Changing a Minibinder Against the Enamine Deaminase RidA, One Residue at a Time

The target is the bacterial enamine deaminase RidA, and the binder is a minibinder of 81 residues.

Target sequence: MKECVRTHPWHETRAFSSAVKVTGGTLVFLAGMTPVDEQRRLVGPGNFDQQVEQVWENMRLVVEKAGGTLADVVTMTVFLTDLGHGNRFIELRRQTFGRDFPASALIGINQLAMPGMLIEIQAIAAIP

Starting binder sequence: MSELERLAERLLDAVDRFRRDPTPENARAALELVARIRRLRDSPEGPPYQRYRHAIDNLTGYLRRAAREDPEIRELYEAAQ

Predicted complex (target, then binder):
Amino acid sequence: MKECVRTHPWHETRAFSSAVKVTGGTLVFLAGMTPVDEQRRLVGPGNFDQQVEQVWENMRLVVEKAGGTLADVVTMTVFLTDLGHGNRFIELRRQTFGRDFPASALIGINQLAMPGMLIEIQAIAAIP
Amino acid sequence: MSELERLAERLLDAVDRFRRDPTPENARAALELVARIRRLRDSPEGPPYQRYRHAIDNLTGYLRRAAREDPEIRELYEAAQ
Repeated sequence: MKECVRTHPWHETRAFSSAVKVTGGTLVFLAGMTPVDEQRRLVGPGNFDQQVEQVWENMRLVVEKAGGTLADVVTMTVFLTDLGHGNRFIELRRQTFGRDFPASALIGINQLAMPGMLIEIQAIAAIP
Repeated sequence: MSELERLAERLLDAVDRFRRDPTPENARAALELVARIRRLRDSPEGPPYQRYRHAIDNLTGYLRRAAREDPEIRELYEAAQ
């Protein structure tokens, strides 16, 4: 059972829940997902939206192989190399999750593993 | 607001309803909206396309999960493949 905990109303305006309470089910600890394709090539160099979409697709693949769906993600840590993309990421996450958002941290860093990589997400899913 | 955008919002609601209450009736309602969206010709670019695509992907996962325990939902899931 997944339950979104709400404390501060502004958290949902940023497409995250204050906490997510989970009772029962299976925990899936995802590796950090990056915007690389099957051949480990960076998708969308210089294109933040394309990189985010590829990260969602990679996360979806992993969670589906584990028996869930992307909506089963209950928390994520989002690493951006440019916090100027922060508001755009929030909008894209709202579109992807729609309702019942994961818990979240959004963090700016200097670099990720590949030149031109703008985003990486590490997450945990809870499959009912 | 485009017809596709309105249908996408309705699909989000229907998918959420099926997630909360996985009945064959709710599965059919969501799948009917998917069929309506697929009959519309539209660009695969931009926010409305992204919104409905993710909703369809989520619905597919919810259907697969429910199909394990409900033969009627399994028929709907298999027919939608």

The structures and the binding effects described here are all computational predictions; none of them was measured in a laboratory.

The first variant was R19D, a change on the first helix of the binder. The starting design served as the template, and its placement on the target could not be modelled with confidence, so no contact can be assigned to R19. The change replaced a long, positively charged side chain with a short, negatively charged one. It was predicted to destabilize the complex, and the template stayed as it was. The new variant had no reliable placement either. The reversal of charge may have mattered, but no modelled contact shows how.

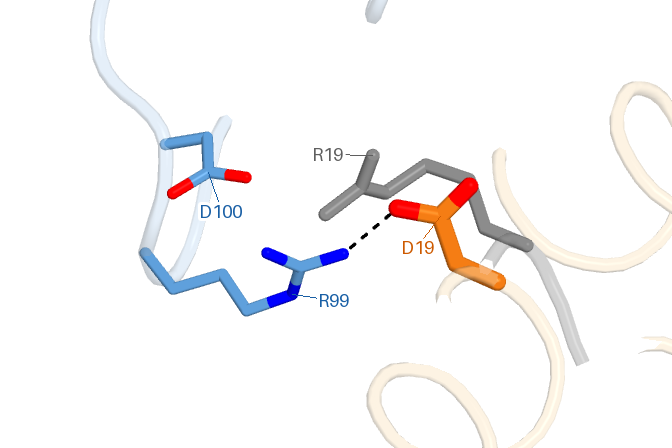
R19D, with the old binder side chain in gray, the new one in orange and the target residues R99 and D100 in blue. Each close-up shows one of several predicted models, with close polar atoms joined by dashes; the discussion ignores those that don't recur across predictions.

Y62W came next, on the third helix of the binder. It exchanged one aromatic side chain for a larger one, and tyrosine's hydroxyl was lost. What Y62 touched in the template was again uncertain. The variant was predicted to be harmful, so the starting design was kept. W62 had no dependable position against the target, and the cause of the loss remains open.

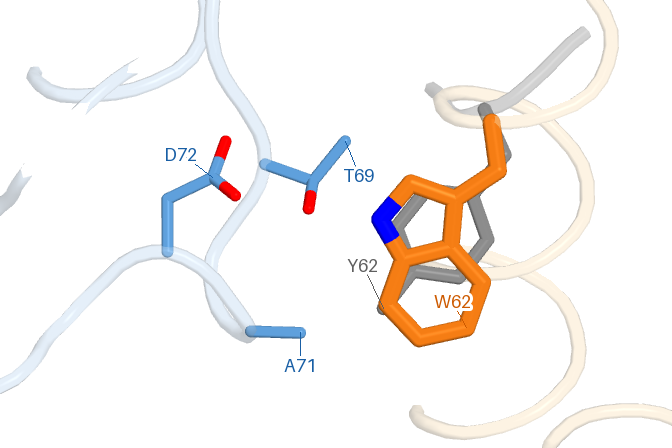
Y62W, shown with the target residues T69, A71 and D72.

The third variant, D57R, also lay on helix 3 and turned a negative side chain into a positive one. No trustworthy contact was available for D57. This time the change was predicted to be harmless: the variant came out about level with the template, which was retained. The placement of R57 was no clearer. A full reversal of charge with so little effect is hard to interpret when the position of the binder is itself in doubt.

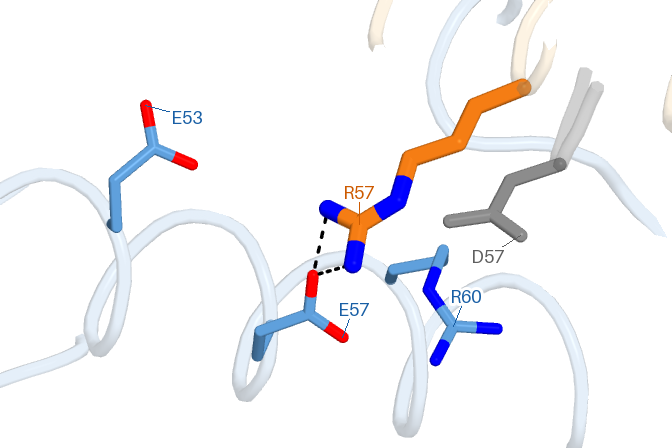
D57R, shown with the target residues E53, E57 and R60.

D13E returned to helix 1. Aspartate and glutamate carry the same negative charge, but glutamate is longer by one carbon. The contacts of D13 in the template were not known with any confidence. The longer side chain was predicted to destabilize the complex, and D13 was kept. With no reliable placement for E13, the most that can be said is that equal charge did not make the two residues interchangeable; their difference in length may be the reason.

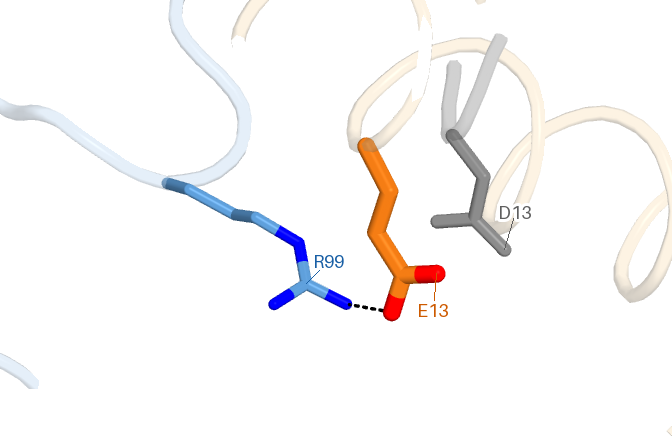
D13E, shown with the target residue R99.

In the next variant, R65Q, a change on helix 3 removed a positive charge while leaving a polar side chain. The surroundings of R65 could not be read from the template. The variant was predicted to be harmful and was not carried forward. Q65 could not be placed reliably, so the loss of charge is only a possible cause.

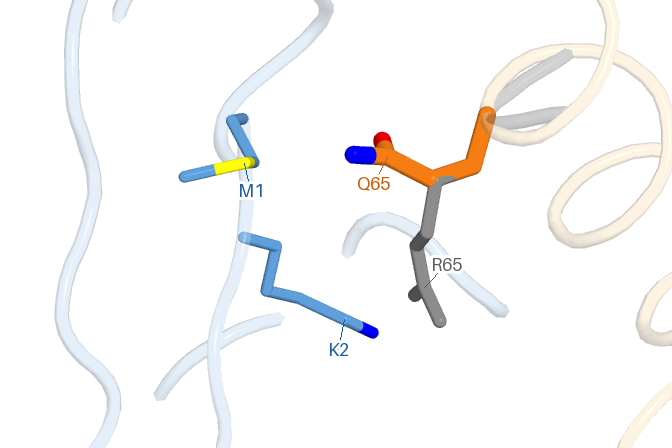
R65Q, with the old binder laid onto the new pose and the target residues M1 and K2 drawn.

D16S, on helix 1, replaced a negatively charged side chain with a small, neutral, polar one. Here too, the template gave no dependable contacts for the old residue. The change was predicted to stabilize the complex, and the variant became the new template. The model now gave a confident placement, in which S16 rested against the target's R99 and formed a hydrogen bond to the target's D100. One likely reason is that serine, unlike aspartate, brings no negative charge close to that of D100.

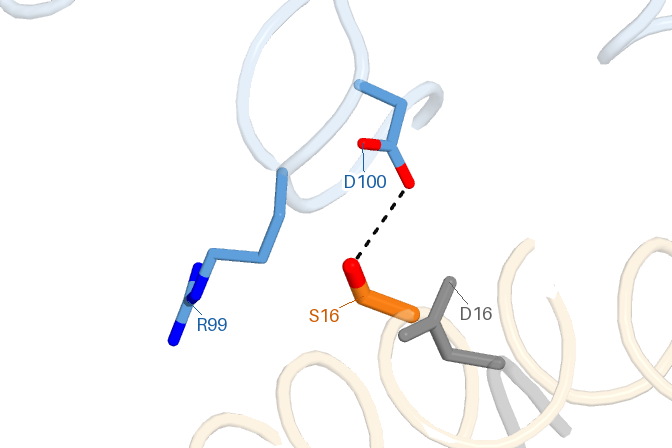
D16S, shown with the target residues R99 and D100.

With S16 in place, the contacts of the template could be read. L12, one helical turn before S16, lay against G98 and R99 in a loop of the target. The variant L12V put a shorter nonpolar side chain there. It was predicted to destabilize the complex, and L12 stayed. The confident placement was lost as well, so no contact can be assigned to V12. The smaller nonpolar surface of valine may have been too little for this site.

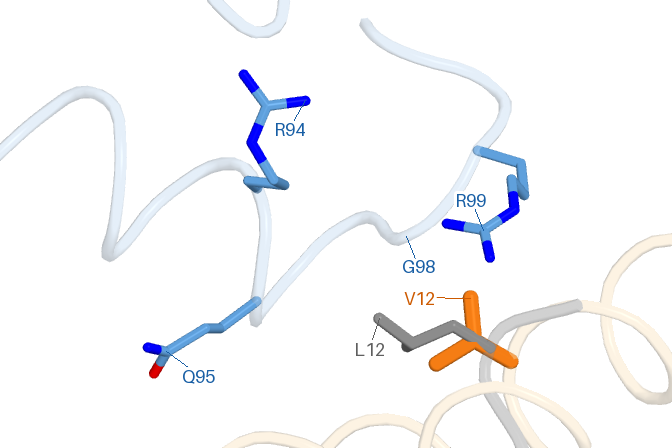
L12V, shown with the target residues R94, Q95, G98 and R99.

R51K was a change at the start of helix 3, where R51 leaned on the target's Q95. It kept the positive charge but replaced arginine's broad, flat end with lysine's slimmer one. The result was predicted to be helpful, and K51 was carried forward beside S16. The new side chain rested on Q95 just as the old one had, so the listed contacts do not explain the gain.

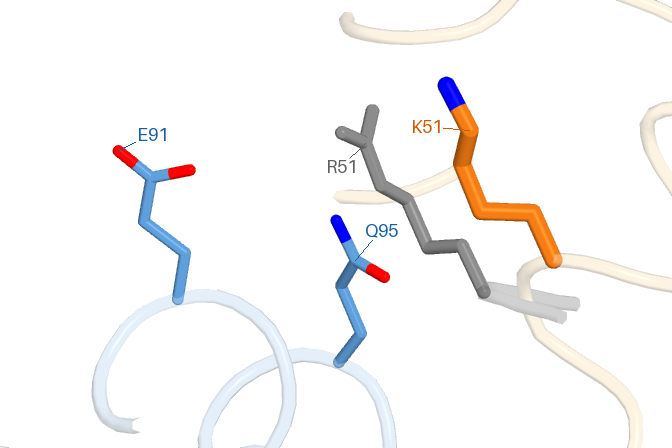
R51K, shown with the target residues E91 and Q95.

R65Q was then tried again, now on a template with S16, K51 and a confident placement. In it, the binder's R65 formed a salt bridge with the target's D72 and lay against P128 near the end of the target chain. Glutamine was predicted to be strongly destabilizing, and R65 was kept. Q65 still lay against P128, but the salt bridge was gone. Elsewhere, the binder's H54 no longer lay against the target's E53, R19 came close to the like-charged K2 and rested on it, and D57 gained a salt bridge with R60. A neutral side chain cannot pair with D72 as a charged one does, which probably accounts for much of the loss.

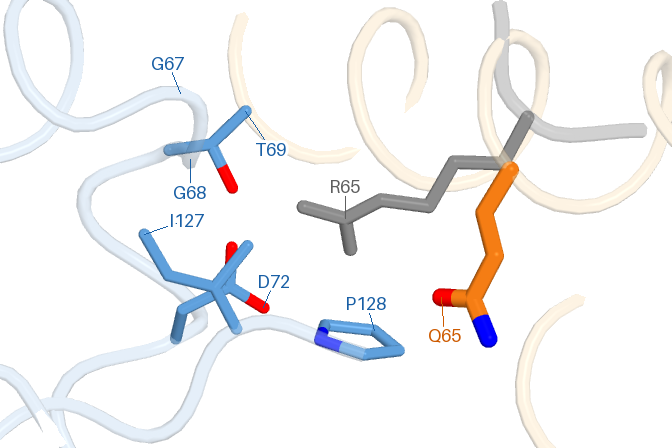
R65Q on the newer template, shown with the target residues G67, G68, T69, D72, I127 and P128.

R65K tested the same position with the charge preserved. The starting point was again the salt bridge of R65 with D72 and its contact with P128. Despite the matching charge, lysine was predicted to be severely harmful, and the template did not change. K65 only grazed P128, and its salt bridge with D72 was absent from the model. Positive charge alone therefore seems not to be enough here; arginine's larger charged group may hold the contact better.

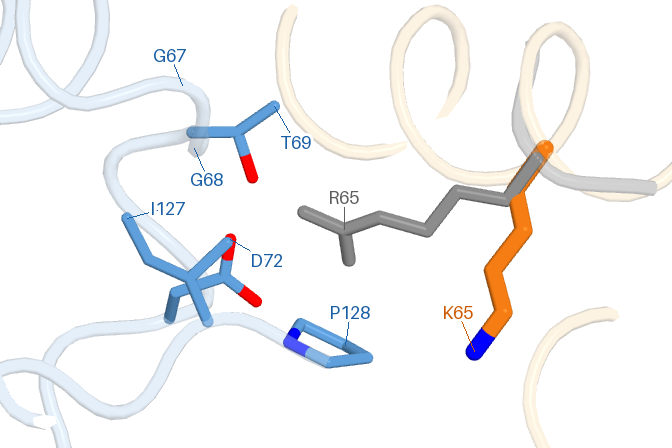
R65K, shown with the target residues G67, G68, T69, D72, I127 and P128.

L12R went back to the site on helix 1 where L12 met G98 and R99, and put a long, positively charged side chain in place of the nonpolar one. A large destabilization was predicted, and L12 remained. R12 still lay against both target residues, but other contacts disappeared: the salt bridge between the binder's E9 and the target's R94, and the contacts of K51 and Y52 with Q95. Placing a positive charge beside the target's own R99 is a likely source of the trouble.

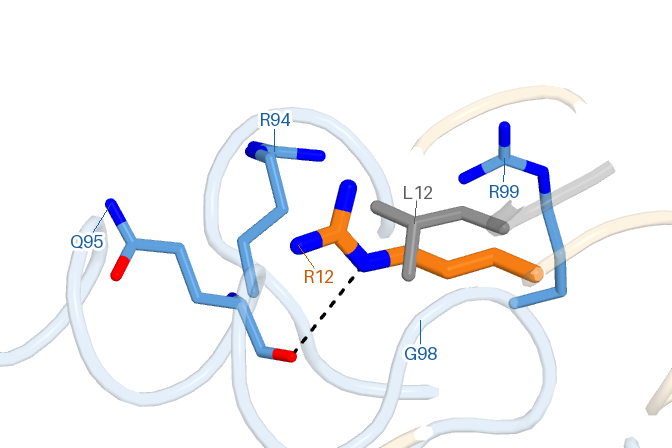
L12R, shown with the target residues R94, Q95, G98 and R99.

S16H replaced the small serine, which touched R99 and hydrogen-bonded to D100, with a much larger aromatic and polar side chain. The variant was predicted to be far less stable than the template, so S16 was kept. Yet H16 touched R99 and formed a hydrogen bond to D100, as serine had. The contacts do not account for the loss; the extra bulk of histidine is one possibility.

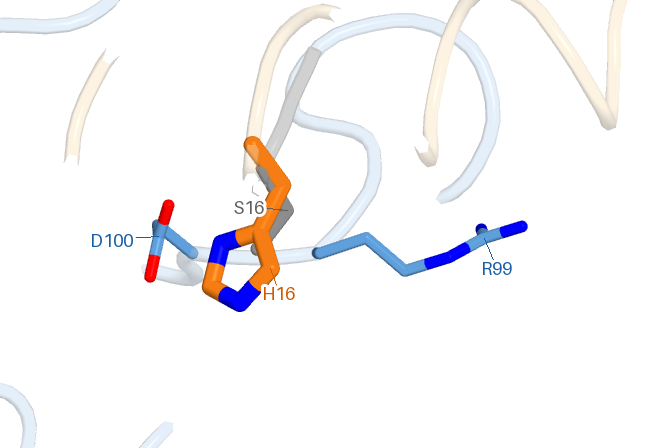
S16H, shown with the target residues R99 and D100.

K51E reversed the charge at the position where K51 rested on Q95. The change was predicted to be very harmful, and K51 stayed in the template. E51 hardly met Q95, and the losses spread along helix 3: Y52 left Q95, H54 left E53, and N58 lost its side-chain hydrogen bond to the backbone of the target's A71. Since arginine and lysine had both kept their contact with Q95, a positive side chain seems to suit this spot better than a negative one.

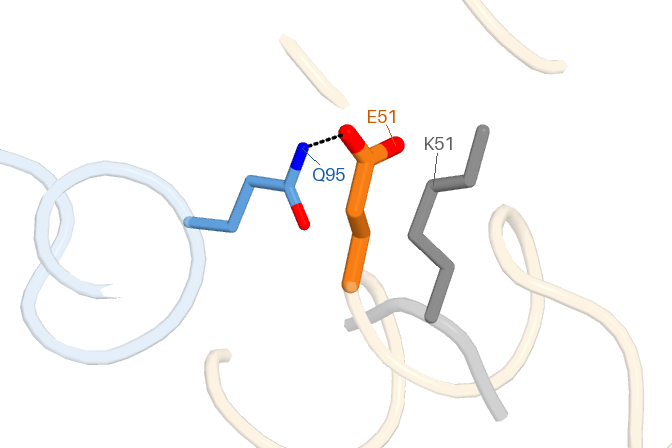
K51E, shown with the target residue Q95.

L12I was a subtler change, since isoleucine and leucine are equally nonpolar and of the same size, differing only in where the side chain branches. L12 again began in contact with G98 and R99. Even so, the variant was predicted to be much worse, and it was set aside. I12 touched the same two residues, but the binder's E9 lost both its salt bridge with R94 and its backbone hydrogen bond to R99, and R19 no longer lay against D100. A new contact between Y62 and T69 did not make up for this. The shape of the side chain, rather than its polarity, is the likelier cause.

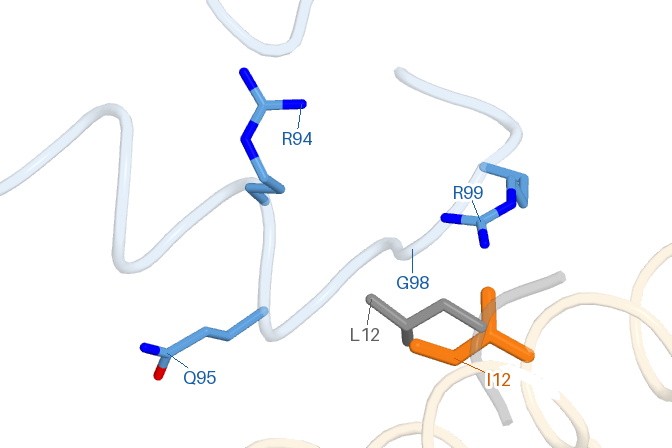
L12I, shown with the target residues R94, Q95, G98 and R99.

Y52L, on helix 3, replaced an aromatic side chain that rested on Q95 with a smaller, nonpolar one. Strong destabilization was predicted, and Y52 was retained. L52 made no lasting contact with the target. The salt bridge of E9 with R94, the contact of H54 with E53 and the hydrogen bond of N58 to the backbone of A71 were missing too. Leucine has neither the reach nor the aromatic ring of tyrosine, which may be why Q95 was left uncovered.

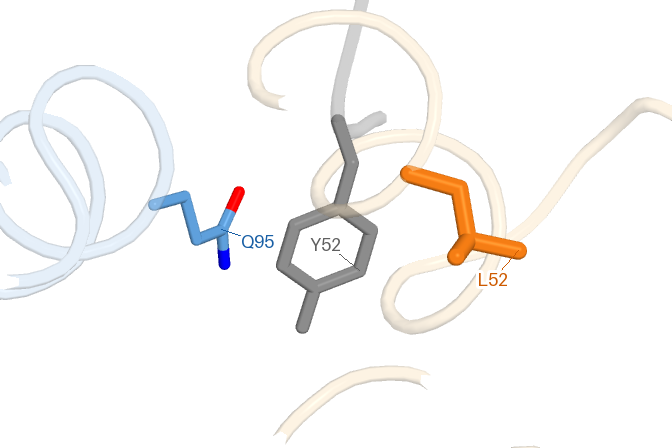
Y52L, shown with the target residue Q95.

R53P changed the next residue along. The binder's R53 formed salt bridges with the target's E53 and E57, although it also sat near the like-charged R60. Proline is uncharged and tends to disturb helices. The variant was predicted to be highly destabilizing, and the template was kept. P53 had no steady contact with the target, while the binder's D57 gained a salt bridge with R60. The loss of the charge that faced two glutamates is a probable cause, but strain in the helix could have contributed.

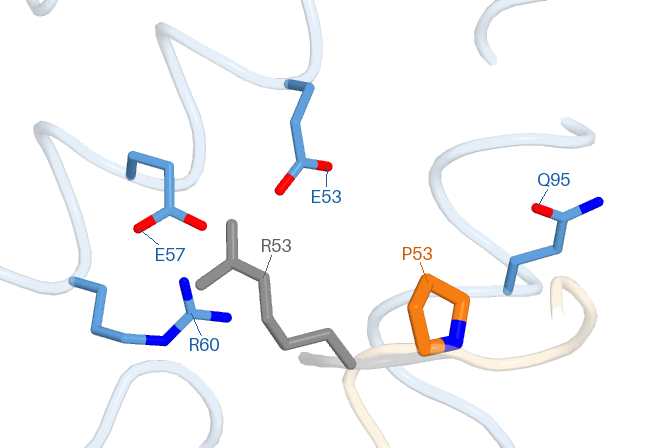
R53P, shown with the target residues E53, E57, R60 and Q95.

L12F brought an aromatic ring to the position where L12 lay against G98 and R99. The change was predicted to be strongly stabilizing, and F12 entered the template. F12 touched the same two target residues, while the contact of R19 against D100 was lost. The larger, flat, nonpolar ring probably covers this part of the loop more fully and can lie favorably against an arginine side chain.

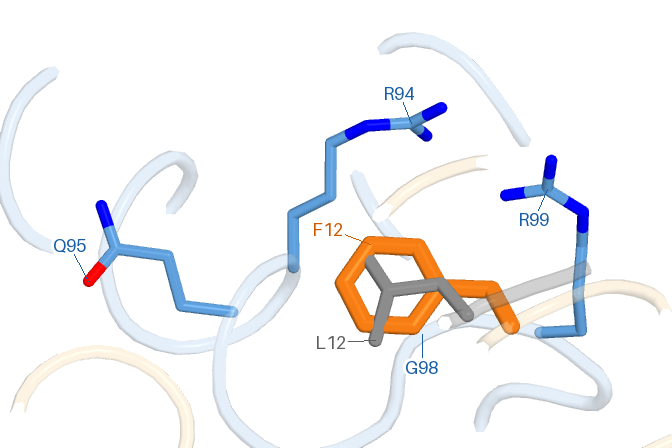
L12F, shown with the target residues R94, Q95, G98 and R99.

That was the last variant, and its result was the best design overall. It differs from the starting design by L12F, D16S and R51K, and it is predicted to bind far better.

Final binder sequence: MSELERLAERLFDAVSRFRRDPTPENARAALELVARIRRLRDSPEGPPYQKYRHAIDNLTGYLRRAAREDPEIRELYEAAQ

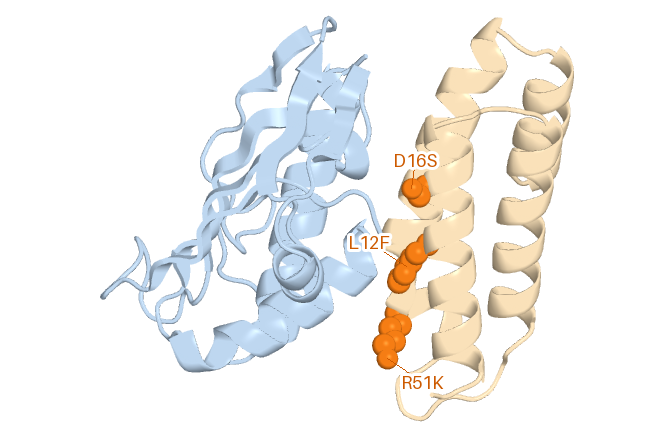
The whole final complex, with the target in pale blue, the binder in pale orange and the side chains that differ from the start as orange spheres.

In the final model, the binder meets RidA through its first and third helices. Helix 1 lies along the target's R94 and the loop from G98 to D100. At position 12 the predictions favor a large aromatic side chain: phenylalanine did far better than leucine, while valine, isoleucine and arginine all did worse. Position 16 favors a small, neutral, polar residue, with both aspartate and histidine less favorable than serine. Around them, the binder's E9 and D13 form salt bridges with target arginines, and R19 pairs with D100. The losses predicted for D13E and R19D agree with these roles, but those variants were tried before the placement was clear.

Helix 3 needs positive charge at three positions. Position 51, beside Q95, favors lysine over arginine and disfavors glutamate. Position 53 favors arginine facing the target's E53 and E57, although only proline was tried in its place. Position 65 favors arginine specifically, paired with D72 and resting on P128, since neither glutamine nor lysine was an adequate substitute. Y52 favors its aromatic ring over leucine. Y62 rests on A71, and the larger tryptophan was predicted to be worse, though again without a clear placement.

H54, A55 and N58 supply hydrogen bonds in the final model but were never varied, so their importance is only suggested. D57 forms a salt bridge with R60, yet D57R was predicted to be harmless on the uncertain starting design, so its value is unsettled.

For a binder to this face of RidA, then, the predictions favor an aromatic residue against G98 and R99, a small polar one beside D100, and positive side chains facing E53, E57 and D72. They advise against positive charge at position 12, negative charge at positions 16 and 51, and proline at position 53. They also caution that a variant can keep its own contacts, as I12 and H16 did, and still be predicted to weaken the complex.